# Fitting a minibinder to a mobilization protein

The target, a mobilization protein from Gammaproteobacteria or possibly one domain of it: MLISSFHERQTRNNEKIKQLLNFLKEETYSDFKTLMLLFGFRDHKSLYSLLAKTERMGLIQKHVLESRTMKISLWGITSDGWRWC

The starting binder, 92 residues long: MSLAELVALALGISEENARIFLIVARRKARRYAKKDPNAAKFLSLLENGESISDEEFFDMLESPEFAKFMALFFDVEWDPEAVKKLKKKKKQ

Modelled complex:
Amino acid sequence: MLISSFHERQTRNNEKIKQLLNFLKEETYSDFKTLMLLFGFRDHKSLYSLLAKTERMGLIQKHVLESRTMKISLWGITSDGWRWC
Amino acid sequence: MSLAELVALALGISEENARIFLIVARRKARRYAKKDPNAAKFLSLLENGESISDEEFFDMLESPEFAKFMALFFDVEWDPEAVKKLKKKKKQ
Repeated sequence: MLISSFHERQTRNNEKIKQLLNFLKEETYSDFKTLMLLFGFRDHKSLYSLLAKTERMGLIQKHVLESRTMKISLWGITSDGWRWC
Repeated sequence: MSLAELVALALGISEENARIFLIVARRKARRYAKKDPNAAKFLSLLENGESISDEEFFDMLESPEFAKFMALFFDVEWDPEAVKKLKKKKKQ
């Protein structure tokens, strides 16, 4: 059942990407803490991996709001992201 | 000044980034307004920002309620010393 397991993992990954993109369509931008709550991941690596993959696909873009006193990372959906879901 | 211009000055970021920050801050405040009086207070300020005076805005930045909001929702330790410098510049 290796092919079935591969399809199940691929389907779950695609559903998480769709969930992320649909959330960002509604929210315009979101931050790491909010996205951790949305997905309920146990560790930060799972969310970083999802964000990195989705950004490599060109579907989201990271925005860094940085000053001398603060740094906030936000993710927004791209035109390609809108079309993907 | 517009709220975005005030935020840009206060946080030391571009006006475009201040508008992005305000979008996120409003949504976070709205999400938690029923459970957190600080979030409810800041939602009101964010939704009525066009009517807030510059002085009222800077007083808000010095408040412990704002510092708590920044820590809880953005993991930022807010420094009231930055507000003192901004208030001195404004008076000049």

The target's site includes a loop bearing Tyr29 and Asp31, a helix bearing Lys33 and Thr34, and strands from His63 to Leu74 that turn at Arg68 and Thr69. All structures and outcomes here are computed, so real binding may differ. Each variant edits the incumbent, the best binder so far, and is compared with it.

## Helix 2 and the loop after helix 5

With p.Phe21Lys, p.Arg31Lys and p.Leu72Thr, the binder may well bind far less avidly, the prediction suggests. In the incumbent, Phe21 packs against target Leu65 and Ile72, Arg31 pairs with target Glu27, and the Leu72 backbone hydrogen-bonds to target Lys33. The variant cannot be placed reliably. A charge on that hydrophobic patch is plausibly costly, but the edits are not separated.

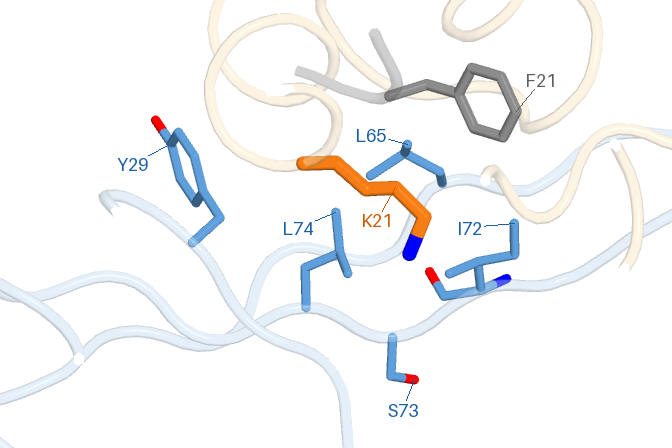
The edit p.Phe21Lys, overlaid on the earlier pose near target Leu65 and Ile72, with the old side chain gray, the new orange and target residues blue. Only one of the repeated predictions is pictured each time, with dashes for its possible hydrogen bonds; the discussion ignores those that don't recur across predictions.

The sequence containing p.Asp79Asn is predicted to bind about as tightly as before. Neither side chain keeps steady contact with the target from this loop, and the edit is dropped.

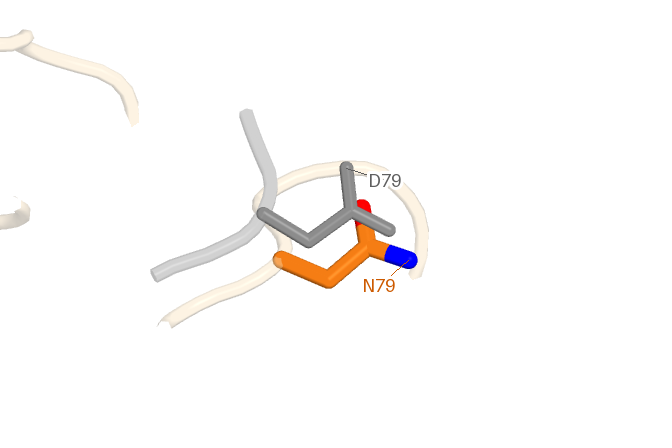
The edit p.Asp79Asn, with no target residue near enough to draw.

With p.Ile20Arg in place, the binder far outperforms the incumbent in the prediction, and replaces it. Isoleucine on helix 2 only packs against target Tyr29. Arginine keeps that packing, hydrogen-bonds to the tyrosine and reaches target His63. A long chain with a polar tip seems to suit these polar aromatic residues.

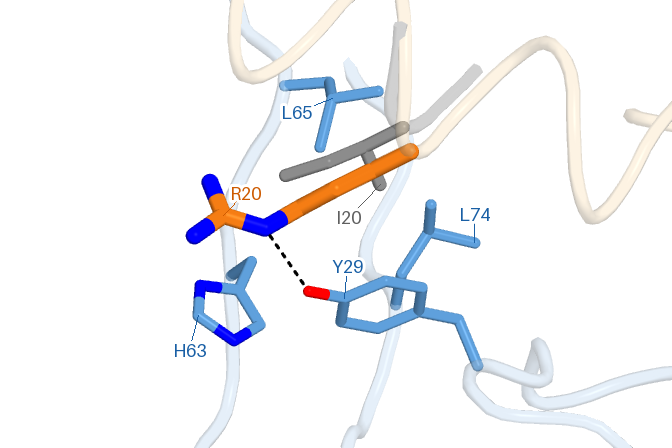
The edit p.Ile20Arg beside target Tyr29 and His63.

Once p.Asn17Met, p.Arg20Leu and p.Glu77Ala are made, the predicted interaction is severely undermined. No dependable binding arrangement emerges. Binder Asn17 previously rests on target Leu65 and Glu77 grazes target Thr69, but losing the new arginine is the natural suspect.

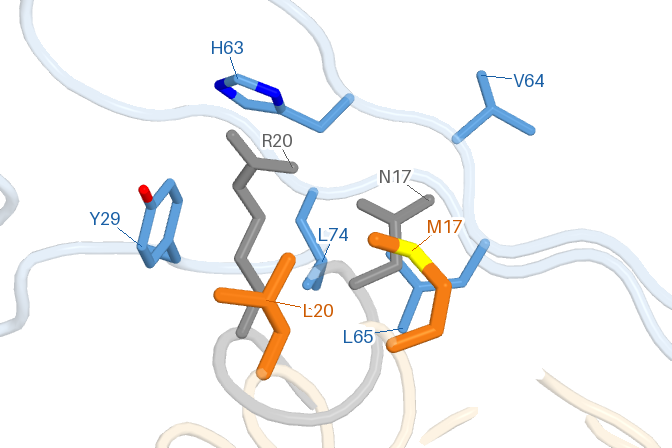
The edits p.Arg20Leu and p.Asn17Met near target Tyr29, His63 and Leu65.

## Helices 6 and 2

Assuming the binder acquires p.Ala82Glu, the complex is expected to be more stable, and this variant becomes the incumbent. Alanine on helix 6 has no lasting contact. Glutamate forms a salt bridge with target Arg68 and packs on target Thr69, apparently supplying both reach and complementary charge. Binder Lys28 also regains a hydrogen bond to target Thr34, lost when Arg20 arrived.

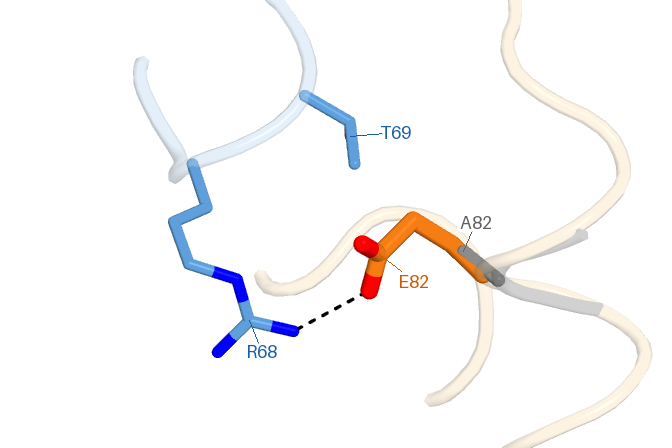
The edit p.Ala82Glu beside target Arg68 and Thr69.

With p.Gly12Asp, p.Arg20Phe and p.Lys28Leu, the modelled binder may well bind much less avidly. Its position on the target is uncertain. Binder Gly12 only brushes the target, whereas the other edits remove the polar tips that engage target Tyr29, Asp31 and Thr34. Either loss could matter.

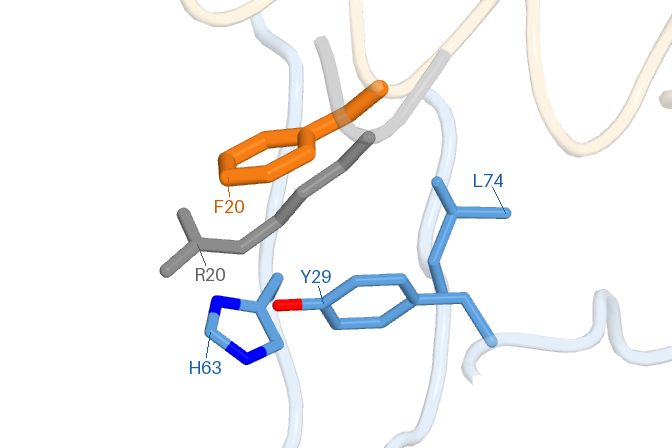
The edit p.Arg20Phe near target Tyr29 and His63.

The sequence containing p.Val7Ala, p.Asn17Asp and p.Glu77Pro is predicted to bind more loosely. Binder position 7 stays clear of the target, 17 still packs on target Leu65, and 77 still skims target Thr69. These contacts do not explain the decline.

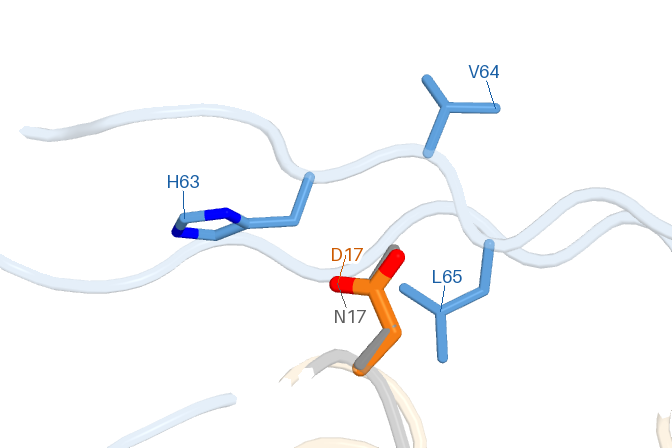
The edit p.Asn17Asp near target His63, Val64 and Leu65.

With p.Glu82Leu in place, the binder is expected to underperform the incumbent. Leucine retains packing on target Thr69 but cannot pair with target Arg68, and binder Lys28 again loses its bond to target Thr34. Glutamate therefore seems to contribute more than bulk.

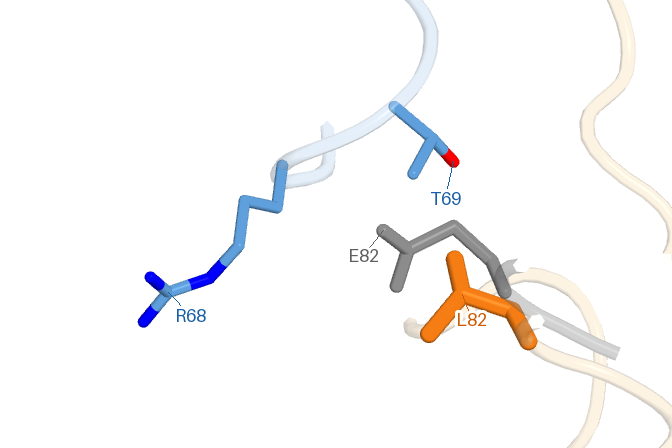
The edit p.Glu82Leu beside target Arg68 and Thr69.

Once p.Arg20Leu is made alone, the computed interaction is greatly undermined. Leucine packs broadly, on target Tyr29, His63, Leu65 and Leu74, but the hydrogen bond to Tyr29 disappears. Binder Ile13 also leaves target Leu65, and binder Ile23 leaves target Thr28 and Tyr29. Wider hydrophobic contact apparently cannot replace arginine's polar tip.

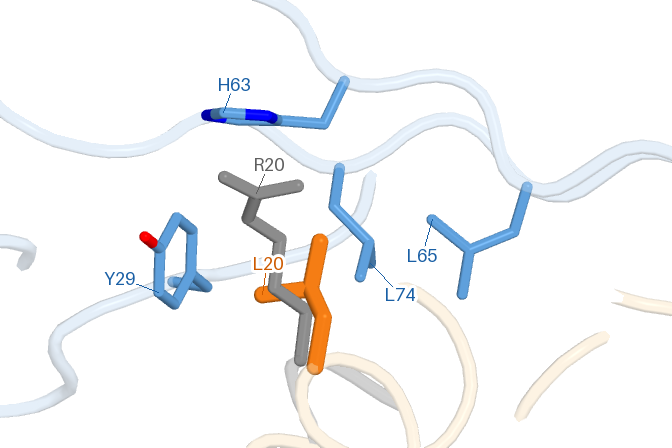
The edit p.Arg20Leu among target Tyr29, His63, Leu65 and Leu74.

Assuming the binder acquires p.Asn17Asp, p.Arg20Glu and p.Glu77Asp, the complex is predicted to be far less stable. No trustworthy placement remains to inspect. Reversing the charge facing target Tyr29 is a likely cause, though the accompanying edits prevent a firm attribution.

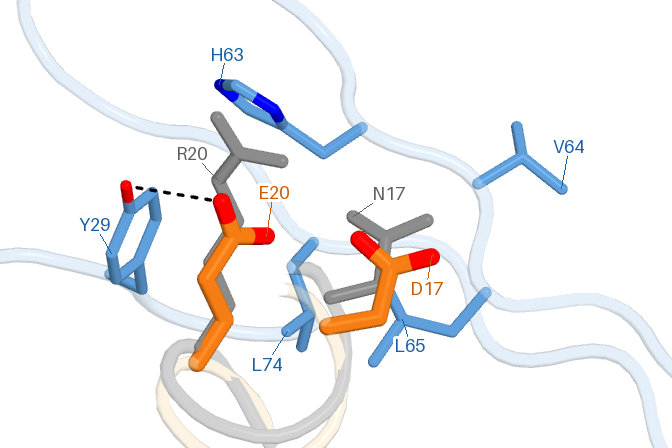
The edits p.Arg20Glu and p.Asn17Asp near target Tyr29, His63 and Leu65.

## Around the target's turn

With p.Leu11Thr, the binder may well bind less avidly, according to the prediction. This helix 1 residue keeps its backbone hydrogen bond to target Ser67, adds another to target Thr69, and still touches target Met70. The contacts give no clear reason for the loss; perhaps the smaller, more polar threonine covers the methionine less well.

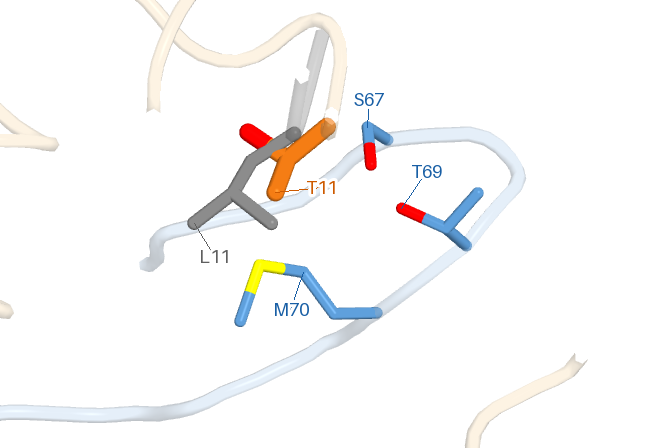
The edit p.Leu11Thr beside target Ser67, Thr69 and Met70.

The sequence containing p.Asn17Asp, p.Phe73His and p.Trp78Ile is predicted to bind more tightly, and becomes the incumbent. Binder Asp17 stays on target Leu65, His73 remains at the fringe of target Asp31 and Lys33, and Ile78 now grazes target Met70 as well as Thr69. The binder's Leu11 backbone gains a bond to target Thr69, while its Ile13 slips off target Leu65. No single edit can be credited, and Asp17 has also appeared in poorer variants.

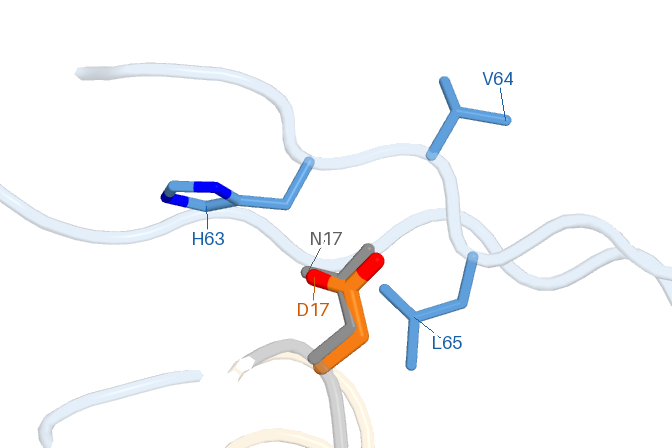
The edit p.Asn17Asp near target His63, Val64 and Leu65.

With p.Glu55Asp, p.Asp79Asn and p.Leu86Asn in place, the binder is expected to outperform the incumbent, and all three are kept. Binder position 55 has no steady contact, and 86 stays peripheral. Where Asp79 merely brushes target Thr69, Asn79 packs against it and forms a hydrogen bond between backbones. Binder Ile13 also returns to target Leu65. Since p.Asp79Asn alone was neutral earlier, any benefit from it probably depends on the surrounding edits.

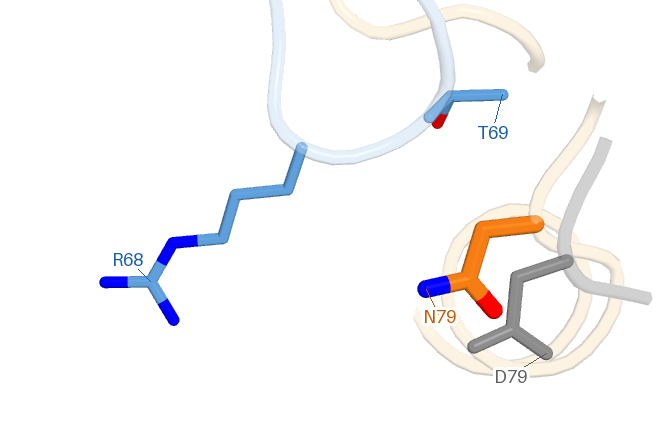
The edit p.Asp79Asn beside target Arg68 and Thr69.

Once p.Leu11Phe, p.Arg20Gln and p.Arg27Ile are made, the modelled interaction is badly undermined. Binder Phe11 and Asn79 lose their backbone bonds to target Thr69. Binder Gln20 still hydrogen-bonds to target Tyr29 but no longer reaches target His63. Binder Ile27 packs on target Glu27 without arginine's salt bridge or its bonds to the target backbone. The damage may be shared among these losses.

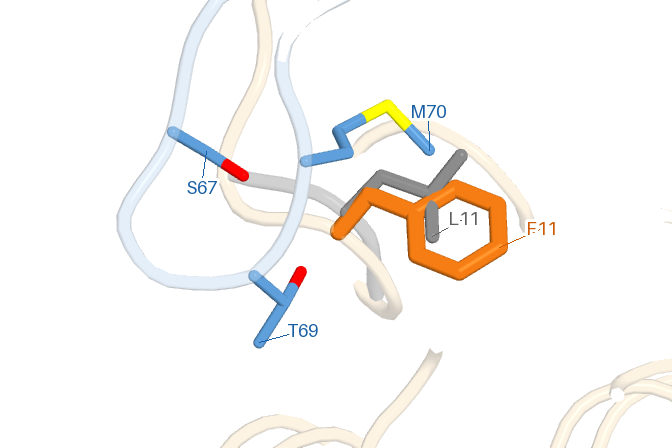
The edit p.Leu11Phe beside target Ser67, Thr69 and Met70.

## An outlying loop and the face of helix 2

Assuming the binder acquires p.Ser53Pro, the complex is expected to be about as stable as before. This loop position makes no steady target contact with either residue, and serine stays.

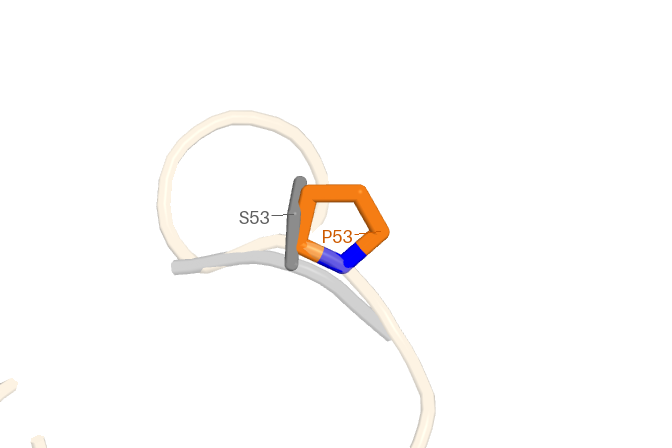
The edit p.Ser53Pro, with no target residue close enough to show.

With p.Val24Ser, p.Tyr32His and p.Glu82Phe, the computed binder may well bind far less avidly. Binder Ser24 still meets target Tyr29 and Leu74, but offers them less hydrophobic surface. Binder position 32 loses its faint touch on target Leu37, and Phe82 gives up packing on target Arg68 and only skims Thr69. The salt bridge from binder Arg27 to target Glu27 also breaks. The edits' separate costs are unknown.

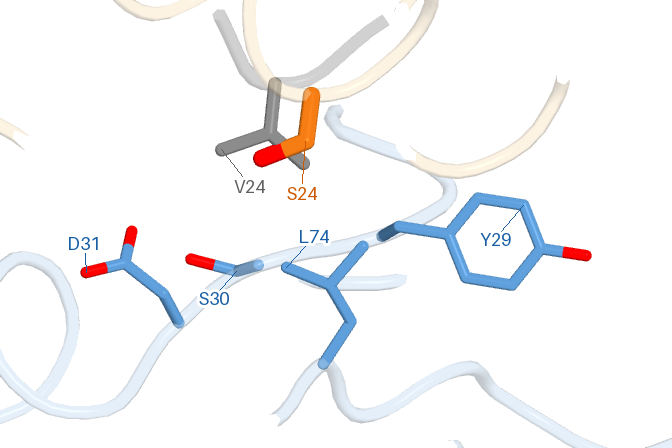
The edit p.Val24Ser near target Tyr29, Asp31 and Leu74.

The sequence containing p.Arg20Tyr, p.Ile23Phe and p.Val24Ile is predicted to bind much more loosely. Binder Tyr20 packs on target Tyr29 and His63 without the hydrogen bond, Phe23 keeps target Thr28 but loses Tyr29, and Ile24 retains valine's partners. Crowding or the missing arginine could be responsible.

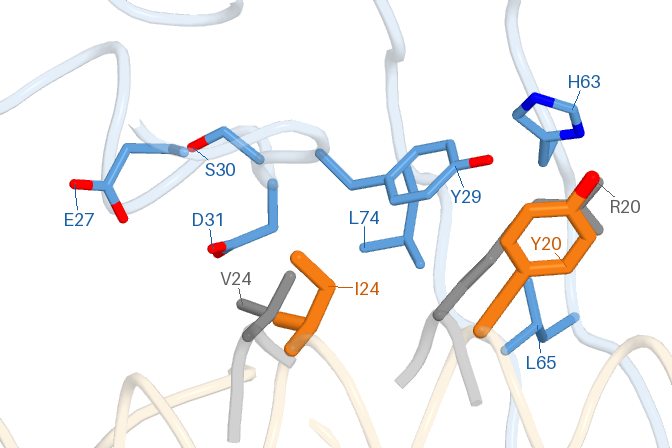
The edits p.Arg20Tyr and p.Val24Ile near target Tyr29, His63 and Leu74.

## What the target wants

The best design carries p.Asn17Asp, p.Ile20Arg, p.Glu55Asp, p.Phe73His, p.Trp78Ile, p.Asp79Asn, p.Ala82Glu and p.Leu86Asn. It is predicted to bind far better than the start, with a confidently modelled interface.

Its sequence is: MSLAELVALALGISEEDARRFLIVARRKARRYAKKDPNAAKFLSLLENGESISDDEFFDMLESPEFAKFMALHFDVEINPEEVKKNKKKKKQ

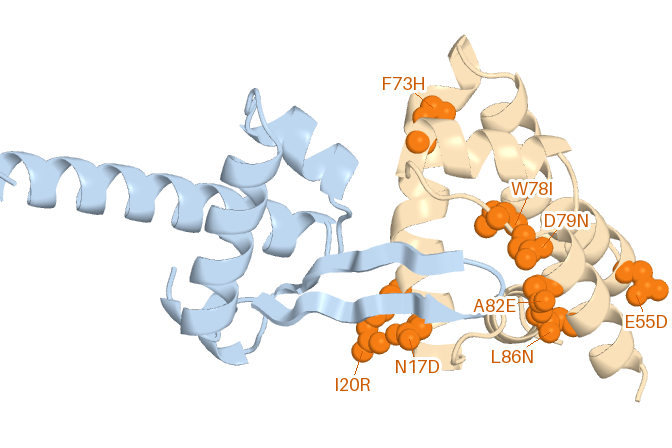
The final complex, with the target pale blue, the binder pale orange and side chains changed from the start as orange spheres.

The predictions most clearly favor arginine at binder position 20, hydrogen-bonding to target Tyr29 and packing on His63. Every variant that removes it fares far worse, although only leucine is tested alone. They also favor glutamate over alanine or leucine at binder position 82, beside target Arg68 and Thr69, though the final model shows packing there without the salt bridge. At binder position 11, leucine is preferred to threonine against target Met70.

Other features rest on modelled contacts and combined edits. Binder Ile23 and Val24 give compact hydrophobic cover to target Tyr29, while Phe74, Val76 and Ile78 cover the patch formed by target Ile72 and Met70. Binder Arg27, Lys28 and Asp75 complement the charges of target Glu27, Asp31 and Lys33, and the backbones of binder Leu11 and Asn79 hold the target's turn. Overall, the predictions favor keeping this pattern, and disfavor trading its charged side chains for hydrophobic ones or making its hydrophobic contacts polar.